An arginine sits in a loop at the rim of an otherwise largely nonpolar site on trans-feruloyl-CoA synthase FCS1 from Pseudomonadota, where a helix lies beside an exposed strand. Variants of a nanobody directed at this site were compared in steps, each against the best design so far, the incumbent. All structures and outcomes were computed, so prediction rather than experiment decided each comparison.

Target sequence: MVTGGIELIFGLHRDSLGTAVLLGMGGVTAELFKDTTTKLLPASAPLSHEEALTMLQSRKTWPLLDGYRGQPRADVDATVSALAALSRMAAQLGERLIEAEINPVFVLRAGESVLAADGVAVIGPL

Starting nanobody, numbered sequentially along the chain: DVQLVESGGGLVQPGGSLRLSCAASGFTDDDYTLGWFRQAPGKEREFIGAINVAIHLMFYAVSEWGRFTISRDNSKNTLYLQMNSLRPEDTAVYYCAASFGWFAVDAEQYDYWGQGTLVTVSS

Predicted structure:
């Protein structure tokens, strides 16, 4: 269905220090580079746009999003917005959020947004 | 104007399956959440699960995780709830609801509601 998109993995994981946002590359790139990172949300505050962008730009495979070898640039703005929105979900749900994973998130060309094919989150009682 | 119409309710035996549908219309873009709630007699409306339409994220109450599945067809106009391994405790009126909030899980966050469809699980 989706062609030419770059695959990412978004995750949320709760631990004793709070909720962490996971960002990683998906597909064959993930197998080769182990390109993931985690950022703990201090005091359950969501990521700012700048923090989300920094997470994304720090990936080993960031150049794929930035127009590697003359490829059209990916929709970085939409990707950052989606990651920040996921962190806002975590902050709003707090302890009710058990886990979440979006794998893959397809990042389309600039202006074409992102598409999650199989995103799932599990919400507990409070 | 937003309209939500549920269908597919009925009588089913324990252990059975049922698929509910919600025909949704009146949205001007994909920036909304469609959810399923249920209300058993004498109880408050209970969140089952929802889909954030803009990013295609399904999110579920843990109590029903594994038995119930939400899906949406390619037309973006119909939300489904597939219910498996039904139990008498699942007897309730099932509601489709919509919110302009991205991750609405409480009934108070939902602005539009269908009329409901009754599901009865009994031998």
């Amino acid at each position: 269905m989706v062609t030419g998109g770059i695959e990412l993995i978004f995750g949320l994981h709760r631990d004793s220090l709070g909720t962490a946002v996971l960002l990683g590359m998906g597909g064959v790139t993930a197998e080769l580079f182990k390109d993931t990172t985690t950022k703990l949300l201090p005091a359950s505050a969501p990521l700012s746009h700048e923090e989300a962008l920094t997470m994304l730009q720090s990936r080993k495979t960031w150049p794929l999003l930035d127009g590697y070898r003359g490829q059209p640039r990916a929709d970085v703005d939409a990707t950052v917005s989606a990651l920040a929105a996921l962190s806002r979900m975590a902050a709003q749900l707090g302890e009710r959020l058990i886990e979440a994973e979006i794998n893959p998130v397809f990042v389309l060309r600039a202006g074409e947004s992102v598409l999650a094919a199989d995103g799932v989150a599990v919400i507990g009682p409070l | 104007d937003v309209q939500l119409v549920e269908s597919g309710g009925g009588l089913v035996q324990p252990g059975g399956s049922l698929r509910l549908s919600c025909a949704a219309s009146g949205f001007t873009d994909d920036d909304y959440t469609l959810g399923w709630f249920r209300q058993a007699p004498g109880k408050e409306r209970e969140f089952i699960g929802a889909i954030n339409v803009a990013i295609h994220l399904m999110f579920y109450a843990v109590s029903e995780w594994g038995r119930f599945t939400i899906s949406r067809d390619n037309s973006k106009n119909t939300l489904y709830l597939q219910m498996n391994s039904l139990r008498p405790e699942d007897t309730a009126v099932y509601y489709c609801a919509a919110s302009f909030g991205w991750f609405a899980v409480d009934a108070e966050q939902y602005d539009y509601w269908g009329q409901g469809t009754l599901v009865t699980v009994s031998s």

In the starting model, the binder's CDR2 and adjoining framework paired backbone to backbone with the target strand from Gly119 to Ile123. CDR3 lay against the target helix bearing Met89 and Leu93 and reached the arginine, Arg96.

## Step 1: His56Val

The binder's His56, in CDR2, rested against target Ala116. With valine in its place, the binder was predicted to bind about equally well, and the incumbent stayed. Valine only grazed target Leu115, Ala116 and Gly119, suggesting that the histidine ring had contributed little.

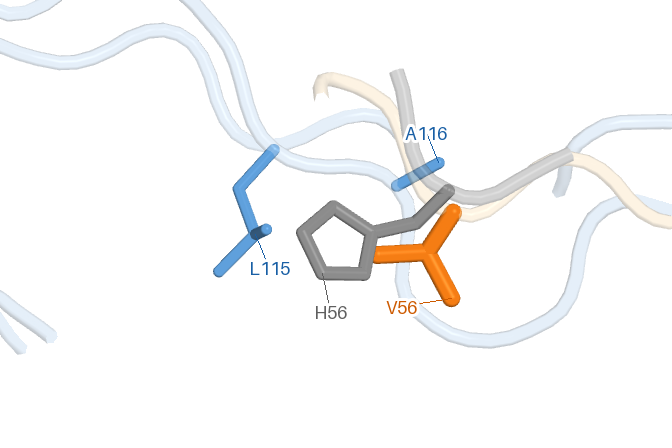
His56Val beside target Leu115 and Ala116, with the old side chain in gray, the new one in orange and target residues in blue. Here and below, any dashes link polar atoms that lie close in one sampled model; the description keeps to bonds found in a majority of the models.

## Step 2: Phe59Trp

Phe59, also in CDR2, touched target Ala121. The tryptophan variant was modelled as probably looser than the incumbent and was set aside. It yielded no reliable pose, so crowding by the larger ring remained only a possible explanation.

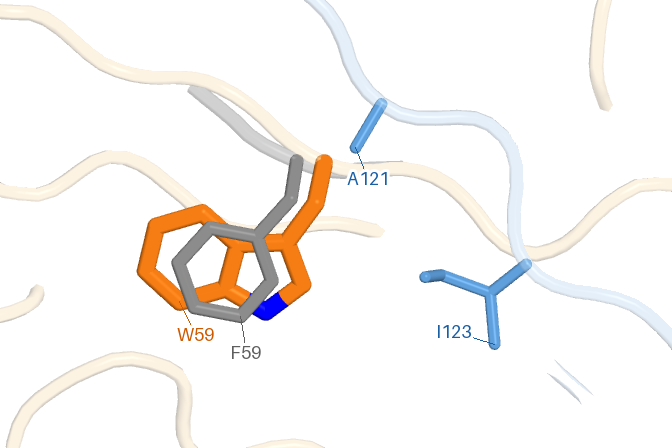
Phe59Trp with target Ala121 and Ile123.

## Step 3: Leu57Thr + Phe103Ser

Leu57 in CDR2 lay among target Met89, Ile102, Gly119 and Val120, while Phe103 in CDR3 met target Ala85 and Met89. The pair of changes was predicted to lower affinity and was not kept. The binder could not be placed with confidence. Both smaller, polar residues presumably gave up nonpolar packing, although their effects could not be separated.

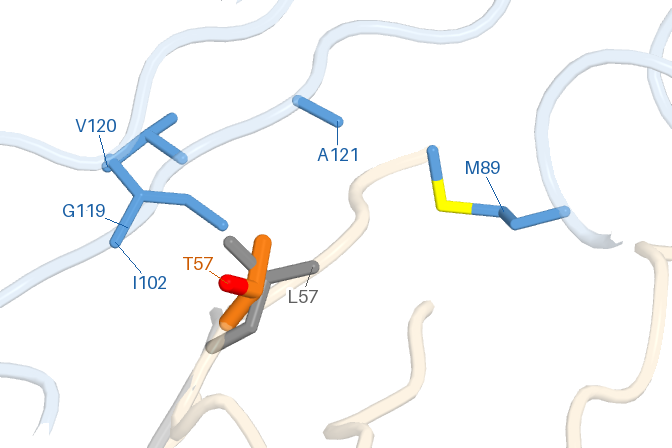
Leu57Thr among target Met89, Ile102, Gly119 and Val120.

## Step 4: Leu57Met

The binder's Leu57, seated between the target's helix and strand, was next changed alone. Predicted binding rose sharply, and this variant became the incumbent. Methionine kept leucine's partners and added target Ala121, probably because its longer, unbranched chain fitted the recess better.

Elsewhere, binder His56 gained contact with target Asp118 and a backbone hydrogen bond to Gly119, and binder Phe103 reached Leu93. The binder's Val62 and Trp102 drew away from target Gly124 and Ala85, respectively.

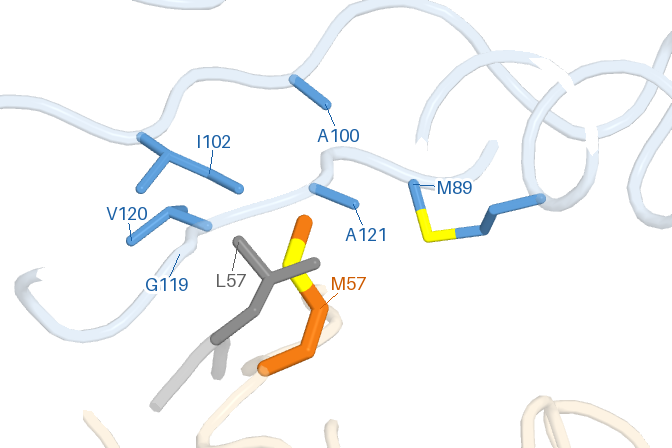
Leu57Met among target Met89, Ile102, Val120 and Ala121.

## Step 5: Met57Lys + Val105Ile

The binder's Met57 occupied that recess, and Val105 in CDR3 touched target Leu93 and Ile123. The computed effect of changing both was strongly unfavorable, and the incumbent stood. No dependable pose emerged. Burying lysine's charge among nonpolar residues was a likely cost, though isoleucine may have contributed.

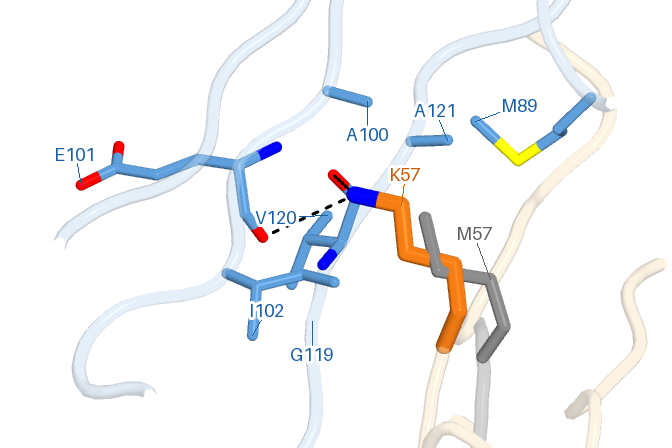
Met57Lys among target Met89, Ile102, Val120 and Ala121.

## Step 6: Val105Thr

Here the binder's Val105, against target Leu93 and Ile123, was the only residue replaced. With threonine in place, the binder was expected to bind far worse, so valine stayed. Threonine hydrogen-bonded to target Arg96 and retained Ile123 but lost Leu93, while binder Phe59 lost contact with Met89. Since threonine and valine are similar in shape, the hydrogen bond apparently could not repay the loss of a methyl group from this hydrophobic patch.

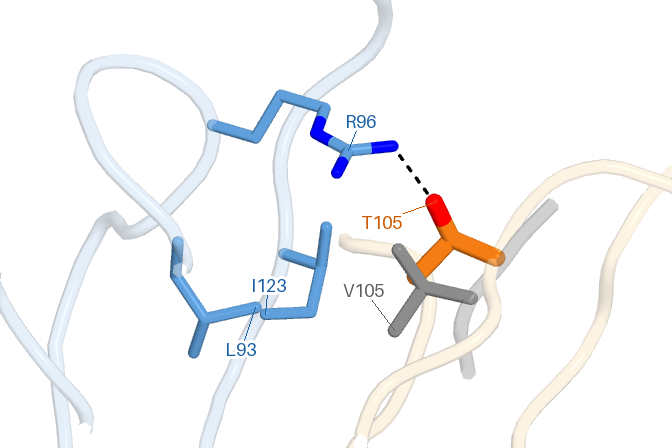
Val105Thr with target Leu93, Arg96 and Ile123.

## Step 7: Val105Ile + Asp106Ala

Next to Val105 and its nonpolar contacts, the binder's Asp106 formed a salt bridge with target Arg96. The double variant was modelled as much looser than the incumbent and was discarded. Isoleucine kept valine's partners and also touched Arg96, whereas alanine made no lasting contact. Leaving the arginine without a polar partner was a plausible cause, but neither change was tested alone.

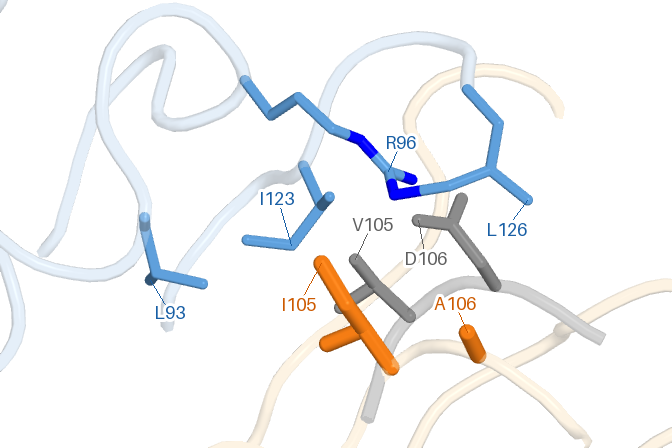
Val105Ile + Asp106Ala with target Leu93, Arg96 and Ile123.

## Step 8: Met57Leu + Met58Lys

The binder's Met57 filled the recess by target Met89, and its Met58 made backbone hydrogen bonds to target Gly119 and Ala121. The variant was predicted to lower affinity greatly and was not adopted. Lysine preserved those bonds and added a salt bridge to target Asp118. Leucine, however, lost Ala121, and the contacts that binder His56 and Phe103 had gained in step 4 disappeared. Reversing that step could explain the decline without any harm from lysine.

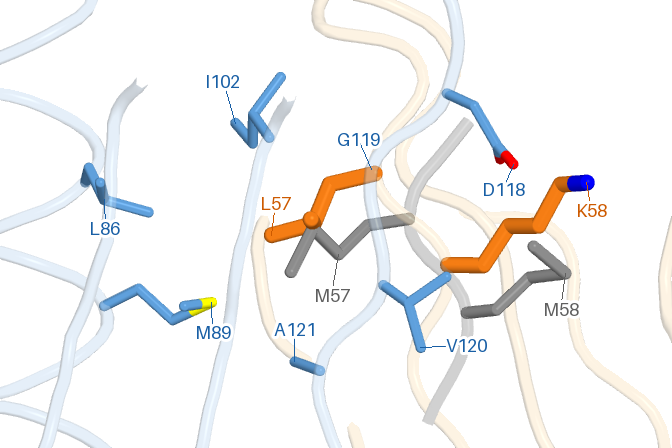
Met57Leu + Met58Lys with target Met89, Asp118, Gly119 and Ala121.

## Step 9: Phe59Ile

In the incumbent, Phe59 spanned target Met89, Leu93, Ala121 and Ile123. Predicted binding stayed roughly level with isoleucine, and phenylalanine was retained. Isoleucine touched only Ile123, and binder Phe103 lost Leu93. The contacts did not explain why this thinner packing cost so little.

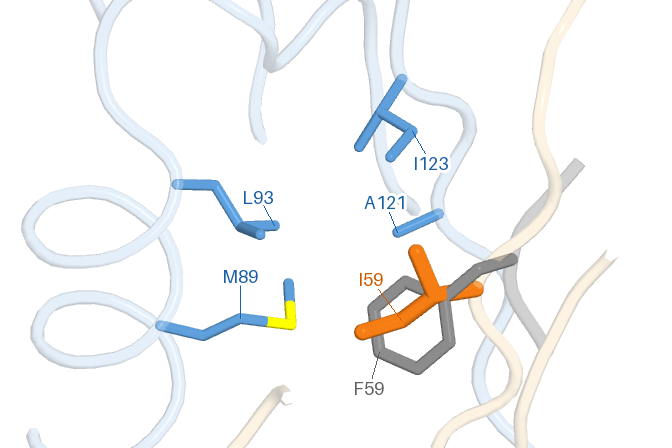
Phe59Ile with target Met89, Leu93, Ala121 and Ile123.

## Step 10: Val105Trp + Asp106Ile

These changes replaced the binder's valine against target Leu93 and Ile123 and its aspartate paired with Arg96. Their computed effect on binding was highly unfavorable, and neither was kept. No trustworthy pose was obtained. Tryptophan may have been too bulky, and isoleucine's side chain could offer the arginine no polar interaction.

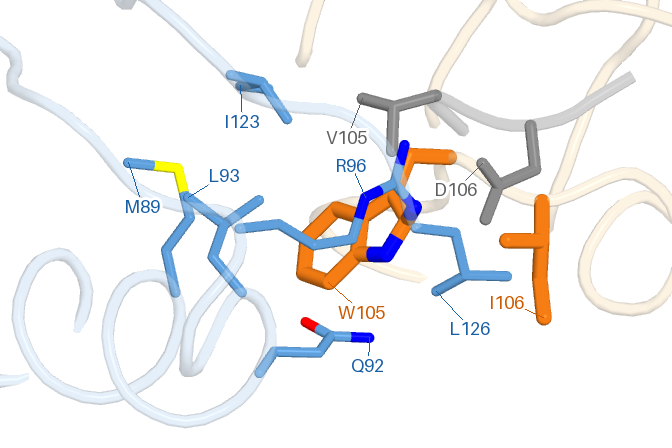
Val105Trp + Asp106Ile with target Leu93, Arg96 and Ile123.

## Step 11: Phe59Tyr + Asp106Glu

The binder's Phe59 bridged the target's helix and strand, while its Asp106 engaged Arg96. With tyrosine and glutamate in place, the binder was predicted to bind worse, leaving the incumbent unchanged. Glutamate kept the salt bridge, but tyrosine touched only target Ala121 and Ile123. Binder Val105 exchanged Leu93 for Arg96 and Leu126, binder Met57 lost Ala121, and binder Phe103 lost Gln92. Either change might have loosened the packing against the helix.

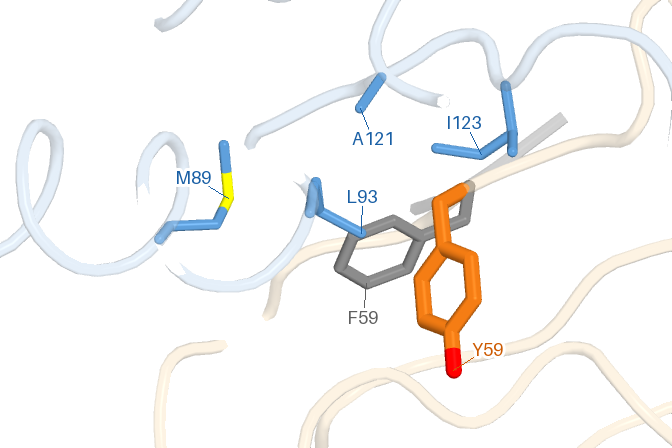
Phe59Tyr with target Met89, Leu93, Ala121 and Ile123.

## Step 12: His56Lys + Met58His

The binder's His56 touched target Asp118, and both it and Met58 bonded to the strand through their backbones. The variant was modelled as probably tighter than the incumbent and replaced it. Lys56 preserved the earlier contacts, while His58 kept the backbone pairing and also lay against Asp118, forming a hydrogen bond with it. That bond, a positive charge near the aspartate, or both may have helped.

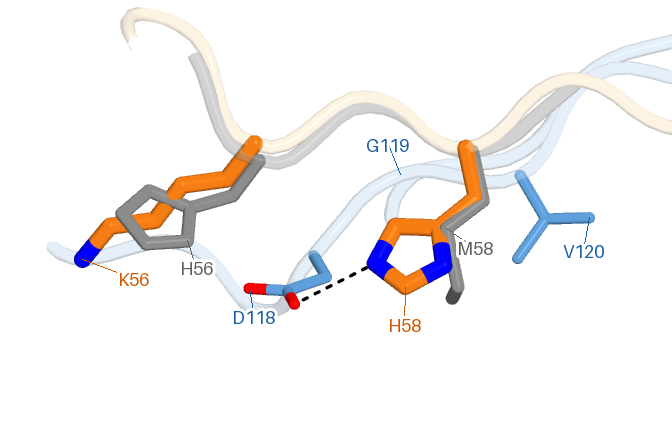
His56Lys + Met58His with target Asp118, Gly119 and Val120.

## Step 13: Phe103Leu

The binder's Phe103 covered Met89, Gln92 and Leu93 on the target helix. Leucine was predicted to roughly preserve affinity and was not carried forward. It met the same residues, and binder Asp106 gained contact with target Leu126, suggesting that this packing did not require an aromatic ring.

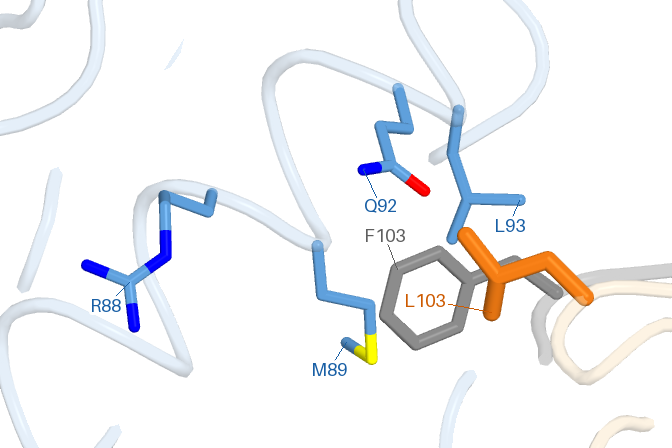
Phe103Leu against target Met89, Gln92 and Leu93.

## Step 14: Phe103Tyr + Asp106Ser

The binder's Phe103, on the target helix, was changed together with Asp106, the salt-bridge partner of target Arg96. Predicted binding rose, and the variant became the incumbent. Tyrosine kept the helix contacts, and serine hydrogen-bonded to Arg96. New hydrogen bonds also joined the backbone of binder Val105 to Arg96 and binder Lys56 to the backbone of target Ala116. A small polar residue may have let the arginine approach the CDR3 backbone, although tyrosine's share was not isolated.

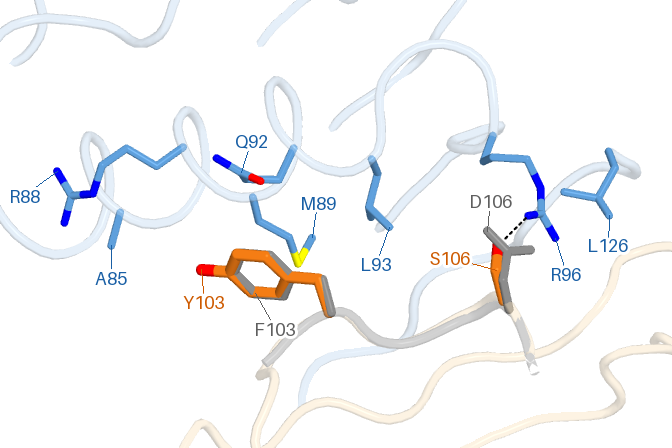
Phe103Tyr + Asp106Ser with target Met89, Gln92, Leu93 and Arg96.

## Step 15: Tyr103Met

The binder's Tyr103 rested on target Met89, Gln92 and Leu93. The computed effect of methionine was unfavorable, and tyrosine remained. Methionine touched the same residues and binder Met57 regained contact with target Ile102, but binder Lys56 lost its bond to Ala116. That loss or methionine's flexibility may have mattered; the local contacts alone gave no explanation.

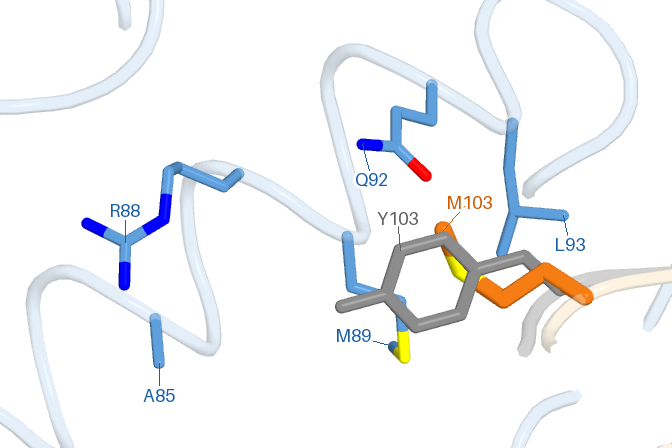
Tyr103Met against target Met89, Gln92 and Leu93.

## The resulting design and the site's preferences

The best design overall came from step 14. It carried His56Lys + Leu57Met + Met58His + Phe103Tyr + Asp106Ser and was predicted to bind far better than the start, with a confidently modelled interface.

Final sequence: DVQLVESGGGLVQPGGSLRLSCAASGFTDDDYTLGWFRQAPGKEREFIGAINVAIKMHFYAVSEWGRFTISRDNSKNTLYLQMNSLRPEDTAVYYCAASFGWYAVSAEQYDYWGQGTLVTVSS

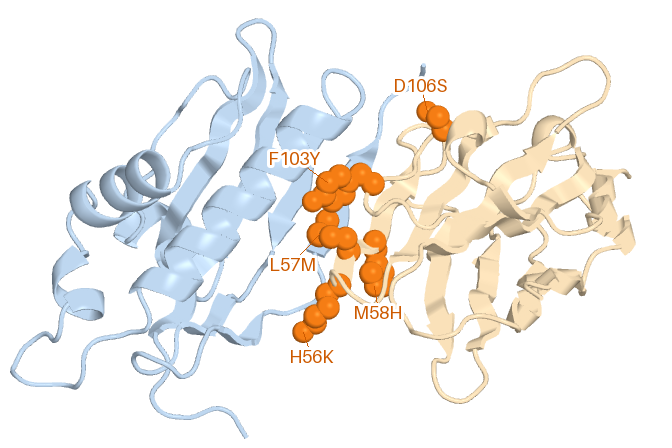
The final complex, with the target in pale blue, the binder in pale orange and side chains that differ from the start as orange spheres.

The predictions favored a binder whose backbone at positions 56, 58, 60 and 62 paired with target Gly119, Ala121 and Ile123, with framework residues Phe47, Tyr60, Val62 and Trp65 packed along that strand. The clearest side-chain preferences were for methionine over leucine at binder position 57, between helix and strand, and for valine over threonine at 105, against target Leu93 and Ile123.

Around this core, they favored Lys56 with His58 near target Asp118, and Tyr103 on the helix together with Ser106 beside target Arg96, where hydrogen bonding appeared able to replace a salt bridge. Binder position 59 accepted phenylalanine or isoleucine, and leucine matched phenylalanine at 103. The predictions argued against tryptophan at 59 and methionine at 103. Less certainly, because the changes came in pairs, they also argued against polar or charged residues at 57, serine at 103, larger residues at 105, nonpolar residues at 106, and Tyr59 combined with Glu106.